# Designing a minibinder for a plant SPX domain

The target is an SPX domain-containing protein from flowering plants (Mesangiospermae).

Target sequence: MKFGKSLSNQIEETLPEWRDKFLSYKELKKKLKLIEPKGTGDNNRATKRPRLAAADSTDAGERETNDMTIEELDFIKLLEDELEKLNTFFVEKEEEYIIRLKELQDRVGKVSDLSEEMIKIRKEIVDFHGEMVLLENYSALNYTGLVKILKKYDKRTWSTPSPALHSEGVATTLLHH

Starting minibinder: MSNVENLIIEFPFNQIRFAGYILSSRSIKEEALKKLEEVHSEMSDEQKEYFRDIYEEIKRYLQ

Predicted complex (target, then binder):
Amino acid sequence: MKFGKSLSNQIEETLPEWRDKFLSYKELKKKLKLIEPKGTGDNNRATKRPRLAAADSTDAGERETNDMTIEELDFIKLLEDELEKLNTFFVEKEEEYIIRLKELQDRVGKVSDLSEEMIKIRKEIVDFHGEMVLLENYSALNYTGLVKILKKYDKRTWSTPSPALHSEGVATTLLHH
Amino acid sequence: MSNVENLIIEFPFNQIRFAGYILSSRSIKEEALKKLEEVHSEMSDEQKEYFRDIYEEIKRYLQ
């Protein structure tokens, strides 16, 4: 529970229009809890039916190996939607920031250093830097939440962990150097 | 599940691209390139093919 509360607190400290763009950690955890855990000592519930009965349905589908329950599919669908949400928002901000950076650079080249326009530009540069820091924090928080959710899923289902997810936030590492 | 895995891999690519595009110093680009190769090296052959175009685009920019 500590991470979920910490995430909610940090979301409140971000820009209001970003609040619904964060990983929906509580919703993911809620759906994850609906999945029947495999390590409970009740193997007949880890699949829809006992393995010894599967011979009558070897082709009836997705039995004990690749089968996902309805609850697992529901979790996976939400996870996909959330990942698409995170990636879309990040790319949109990246594109916005490239344009803003170019516009600021152009305006700086056109004004004298002591003009009132330069004072306005300096404020916009400070605000822009603040947003870049917030976007890095957005990435770090979502990465941490994603790692925690995937670990819970793997533990609950005994699935192989995703090998591509890094333990550290990539943008955080690069910014700190 | 394979779609989820691809979406997870996209996350660090987006972060690497952000750092390279916005922060732009030579030392940051060199470190971003190192991270790009680390992520790439951990991908399966199928994942490398799926991400080939975005990987090459980011790599070209960071060089």

All structures and binding effects described here come from computer prediction, not from experiments.

## The first helix and its neighbors

The first step, Leu7→Tyr/Ile16→Val in the binder, is predicted to be damaging. Both positions lie in the first helix, where Leu7 rests against the target's Glu80, Leu83 and Glu84, and Ile16 against its Val170. Tyrosine may crowd the first spot while valine underfills the second, but the variant has no reliable placement to show this. The starting sequence remains the working design.

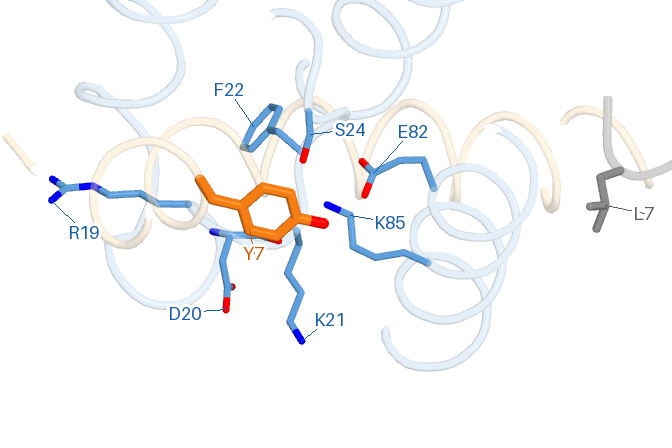
Leu7→Tyr overlaid on the earlier pose, with the old side chain in gray, the new one in orange, and target residues including Phe22, Glu82 and Lys85 in blue. The close-ups each come from a single predicted structure, whose polar contacts are dashed; the text follows the consensus of the predictions, so the two can differ.

Next comes Asn3→Leu/Ile22→Met, a predicted loss. At one end of the helix, Asn3 hydrogen-bonds to the target's Glu80, which a leucine side chain cannot do. At the other, Ile22 sits against the target's Tyr97, Ile98 and Met132, where flexible methionine might settle less well. The variant's position is too uncertain to assign blame.

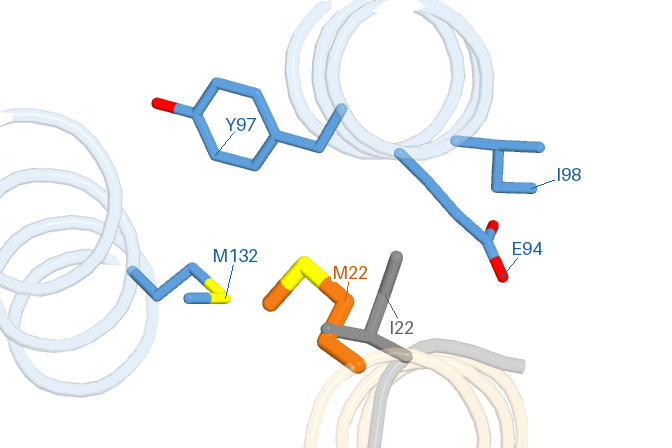
Ile22→Met with target residues Glu94, Tyr97, Ile98 and Met132.

With Leu23→Val/Ile28→Thr, predicted affinity decreases. Leu23, in the loop after the first helix, touches the target's Leu175, while Ile28 in the second helix only grazes its Leu174. Both replacements offer less nonpolar surface, a possible reason why no dependable complex emerges.

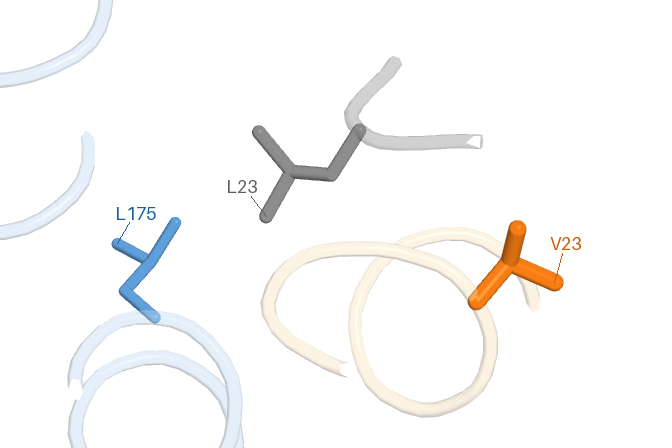
Leu23→Val superimposed on the earlier pose, beside the target's Leu175.

## The middle of the binding face

The modelled interface deteriorates with Glu10→Tyr/Phe18→Ile. Glu10 lies against the target's Asn87, and Phe18 spreads across its Phe90, Glu94, Tyr97 and Leu135. Isoleucine keeps the hydrophobic character but lacks the broad ring, which may matter on such an aromatic patch. The variant cannot be placed with confidence, and Tyr10 could also be responsible.

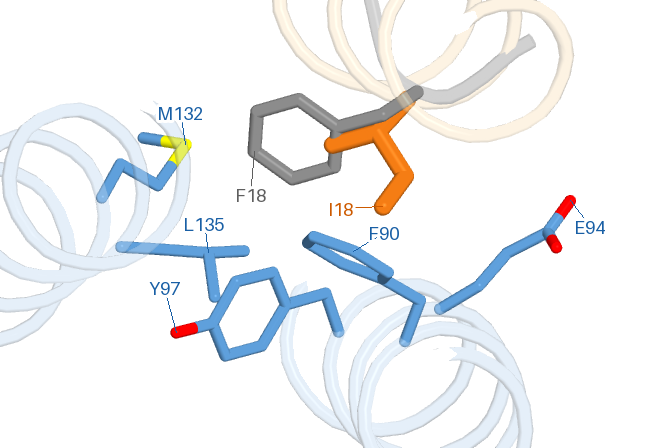
Phe18→Ile among target residues Phe90, Glu94, Tyr97, Met132 and Leu135.

Phe11→Ile/Asn14→Lys also brings a predicted loss. Phe11 fits among the target's Leu86, Ser139 and Tyr143, and Asn14 leans on its Phe90. The binding mode becomes unclear, perhaps because a ring is gone and a charge arrives beside a nonpolar surface.

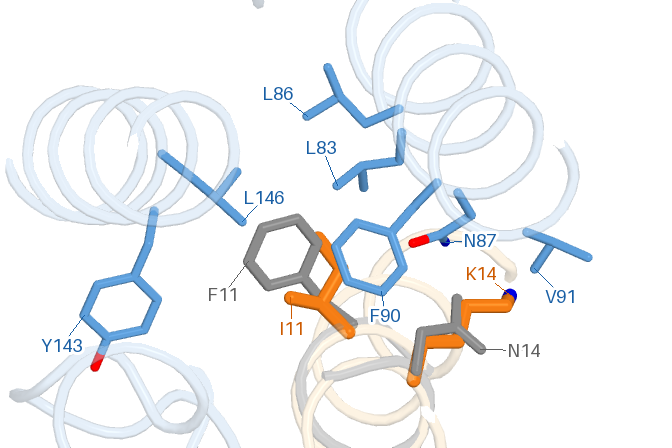
Phe11→Ile/Asn14→Lys overlaid on the earlier pose, with target residues including Leu86, Asn87, Phe90 and Tyr143.

Leu7→Trp/Glu10→Gln is predicted to be damaging. Glutamine keeps the shape of Glu10 beside the target's Asn87 but removes its charge, while tryptophan adds considerable bulk where Leu7 meets the target's Leu83. There is no trustworthy pose to inspect, though the earlier tyrosine variant also fits the idea that position 7 has limited room.

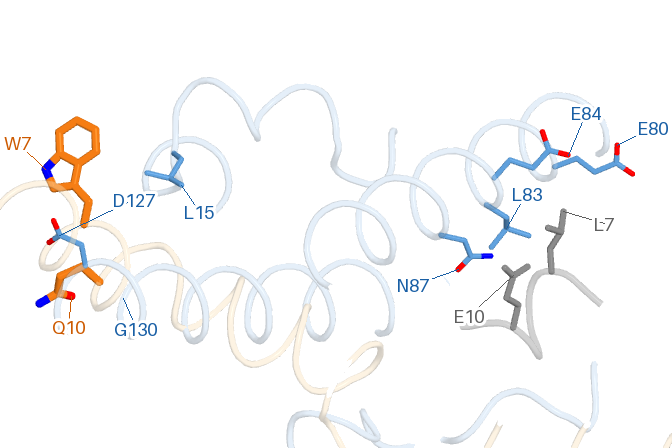
Leu7→Trp/Glu10→Gln superimposed on the earlier pose, with target residues including Glu80, Leu83, Glu84 and Asn87.

Predicted affinity falls with Ile8→Ser/Ala32→Gln. Ile8 nestles among the target's Leu83, Leu150 and Leu165, whereas Ala32, in the second helix, only brushes its Leu174. A small polar serine would fill that leucine cluster poorly, although the uncertain docking leaves this an inference.

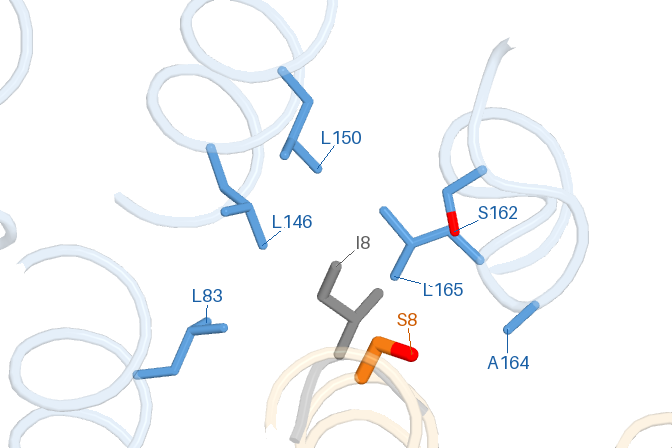
Ile8→Ser with target residues including Leu83, Leu146, Leu150 and Leu165.

Phe11→Glu/Phe18→Val is another predicted loss, with no well-defined complex. It removes both rings from the center of the binding face. Glutamate would bring a charge near the target's Leu86, and valine would cover little of the surface around its Phe90 and Tyr97.

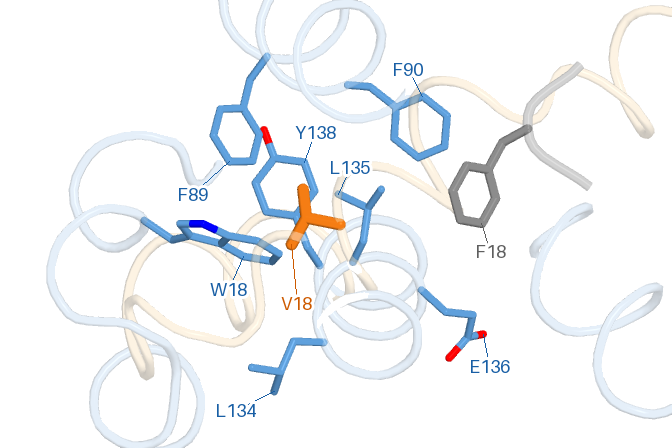
Phe18→Val overlaid on the earlier pose, with target residues including Phe90, Leu135 and Glu136.

Pro12→Ile/Ala19→Gln produces a large predicted gain. Pro12 hardly reaches the target's Val170, whereas Ile12 packs against its Leu174. Ala19 had touched that leucine, and Gln19 now only skims the target's Glu136. Nearby, the binder's Ile8 trades the target's Leu150 for Leu146, and the backbone of Phe11 gains a hydrogen bond to the target's Asn87.

Proline lacks the backbone hydrogen that a helix uses for bonding, so replacing it may regularize the first helix as well as add nonpolar contact. Neither change is tested alone, however. Both are carried into the working design.

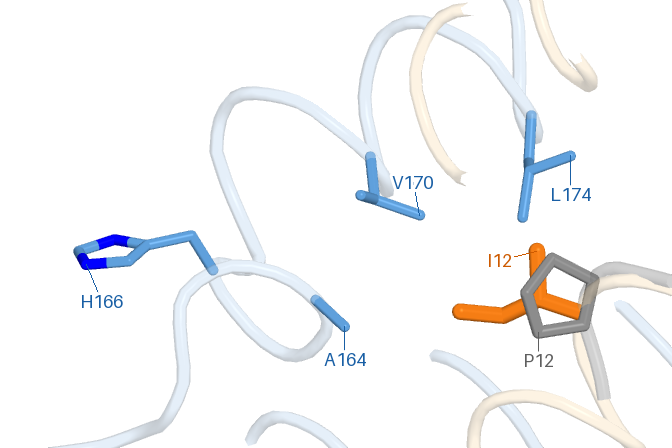
Pro12→Ile with target residues Ala164, His166, Val170 and Leu174.

## The aromatic positions and their surroundings

On this new background, Phe18→Ala/Glu42→Asp makes the modelled interface deteriorate sharply. Phe18 now spans the target's Phe90, Glu94, Met132, Leu135 and Glu136, of which alanine keeps only Phe90. In the second helix, Asp42 sits closer to the target's Pro163 and Ala164 than Glu42 did. The binder shifts, and its Asn3 loses the hydrogen bond to the target's Glu80. The missing ring is the likelier cause.

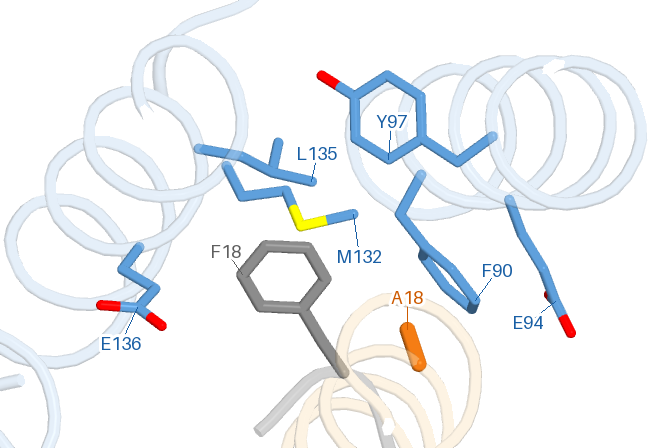
Phe18→Ala with target residues including Phe90, Glu94, Met132 and Leu135.

Ile12→Trp/Ile22→Met is predicted to be severely damaging. The binder adopts a different pose: Trp12 hydrogen-bonds to the target's His129 instead of meeting Leu174, and Met22 leaves the target's Glu94 and Ile98 for Val170. Tryptophan may be too large for the previous arrangement.

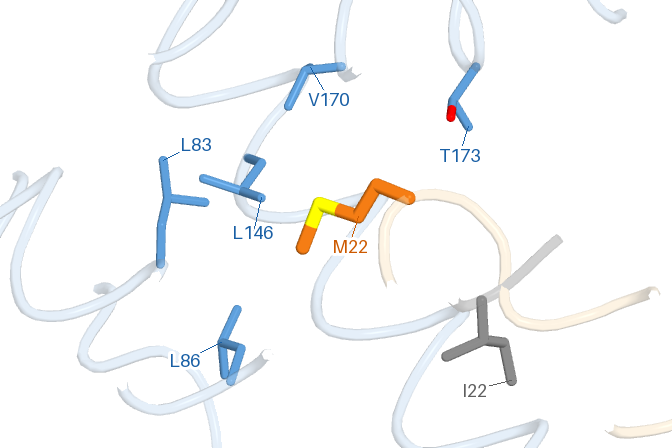
Ile22→Met with the old binder overlaid on the new pose, near target residues including Leu83, Leu86 and Val170.

Predicted affinity decreases with Phe11→Ile/Ile22→Met. Phe11 reaches the target's Leu86, Asn142 and Tyr143, but the shorter Ile11 meets Leu83 and Asn87 instead. Met22 moves from the target's Glu94 and Ile98 to Tyr97 and Met132. New hydrogen bonds from the binder's Glu10 and Asn14 to the target's Asn87 apparently do not make up for the altered packing.

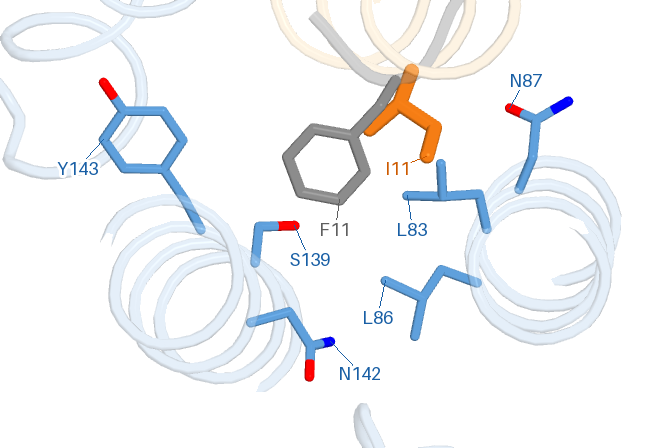
Phe11→Ile with target residues including Leu83, Leu86, Asn87 and Tyr143.

Phe11→Tyr/Ile12→Arg gives a predicted loss. Tyr11 keeps the ring against the target's Leu86 and Tyr143 and adds a hydrogen bond to the backbone of its Ser139. Arg12 turns to the target's Tyr143, giving up the Leu174 contact, and the binder's Ile8 loses the target's Leu146. The cost could come from burying a hydroxyl or from replacing a nonpolar side chain with a charged one.

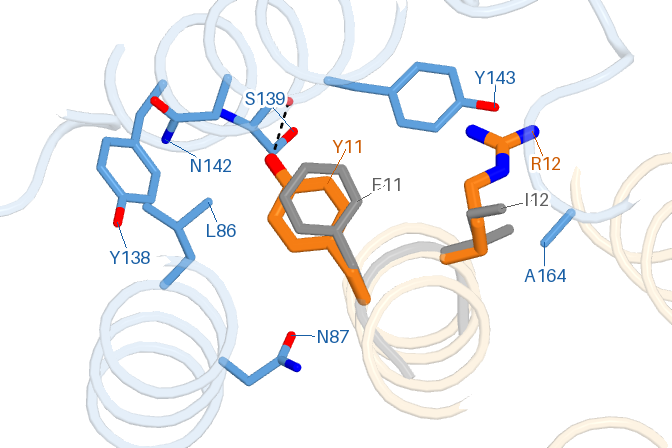
Phe11→Tyr/Ile12→Arg with target residues including Leu86, Asn87, Ser139 and Tyr143.

Val4→Asn/Phe18→Lys causes a large predicted loss, and the binder has no convincing position. Val4 normally rests on the target's Leu79 and Glu80, and Phe18 covers the patch around its Phe90 and Leu135. Both replacements are polar. Lysine could in principle pair with the target's Glu94, but it probably cannot stand in for the ring's packing.

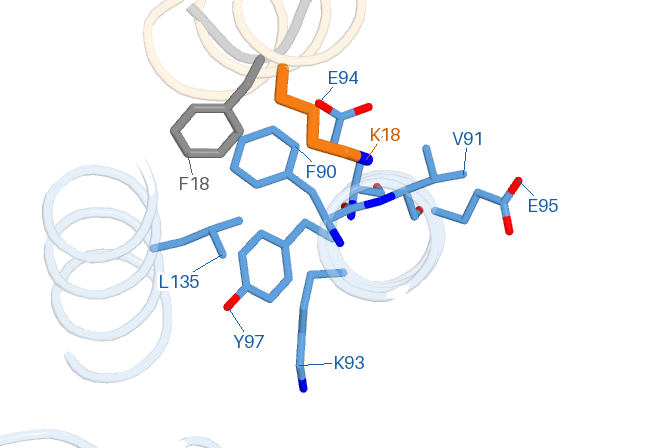
Phe18→Lys superimposed on the earlier pose, with target residues including Phe90, Glu94, Tyr97 and Leu135.

## The loop and the second helix

The modelled interface improves with Leu23→Phe/Lys35→Leu. In the loop, Leu23 touches the target's Met132, while Phe23 lies against its Glu136. In the second helix, Lys35 contacts the target's Thr173 and Leu174, while Leu35 settles against Gly169, Val170 and Thr173. Leucine plausibly suits this largely nonpolar stretch better than a charged side chain.

The binder's Gln15 also gains the target's Phe90, and Arg17 gains its Glu94, although Ile12 and Phe18 give up some contacts. The credit belongs to the pair, and both changes join the working design.

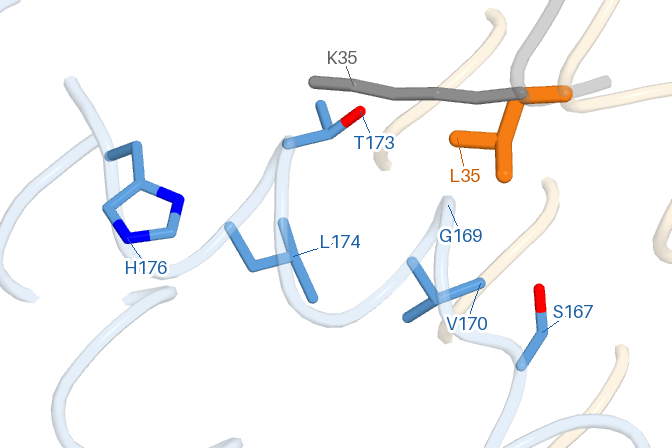
Lys35→Leu with target residues including Gly169, Val170, Thr173 and Leu174.

Glu10→Asn/Phe23→Met is predicted to be highly damaging. The shorter Asn10 almost loses touch with the target's Asn87, and Met23 only grazes its Met132 and Glu136, where Phe23 lay against Glu136. Both positions seem to lose reach, though these modest differences do not fully explain so large a drop.

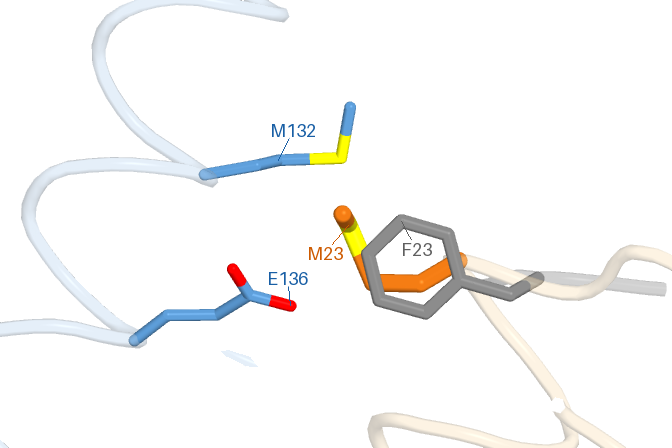
Phe23→Met beside the target's Met132 and Glu136.

With Leu7→Lys/Phe23→Met, predicted affinity drops steeply. Lys7 keeps contact with the target's Glu80 and Leu83 and forms a salt bridge with its Glu84, but the binder's Glu10 now lies near that same negative charge. Met23 again scarcely reaches the target's Glu136. Since this step and the previous one share Phe23→Met, the loop's ring may be important, though that change is never isolated.

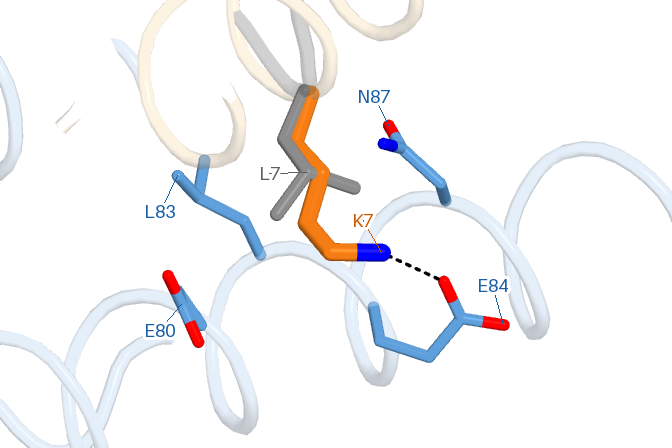
Leu7→Lys with target residues Glu80, Leu83, Glu84 and Asn87.

## What this target wants

The best design carries Pro12→Ile/Ala19→Gln/Leu23→Phe/Lys35→Leu. It is predicted to bind far better than the starting sequence, and its interface is modelled with confidence.

Final sequence: MSNVENLIIEFIFNQIRFQGYIFSSRSIKEEALKLLEEVHSEMSDEQKEYFRDIYEEIKRYLQ

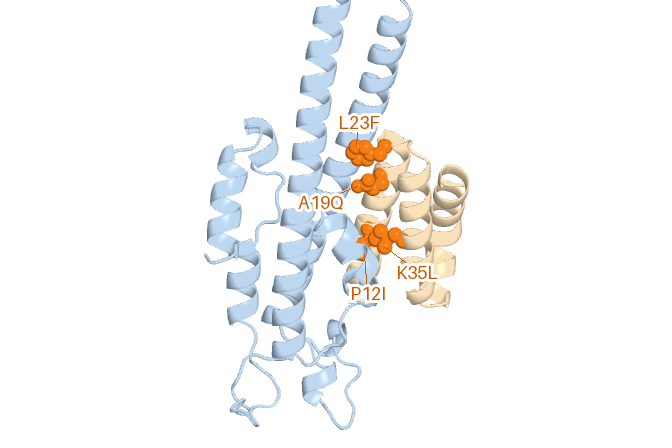
The final complex, with the target in pale blue, the binder in pale orange, and side chains that differ from the start as orange spheres.

Every step combines changes, so preferences at single positions are inferences. The predictions favor a first helix with a nonpolar stripe. The binder's Val4, Leu7 and Ile8 cover the target's Leu79, Leu83 and Leu165. Phe11 fits against the target's Leu86 and Tyr143, and Phe18 against its Phe90, Tyr97 and Leu135. Every variant replacing either phenylalanine is a predicted loss.

Around that stripe, the models favor medium-sized hydrophobic residues at binder positions 12, 22 and 35: Ile12 and Leu35 by the target's Val170, and Ile22 by its Met132. They also favor a ring at position 23, against the target's Glu136. Polar links complete the modelled interface, from the binder's Asn3, Gln15, Arg17 and Glu38 to the target's Glu80, Ser139, Glu94 and Ser167, respectively.

The predictions argue against proline at binder position 12, bulky rings or charges at 7 and 12, methionine at 22 or 23, and polar replacements along the stripe. They give little reason to trade nonpolar packing for an extra hydrogen bond or salt bridge.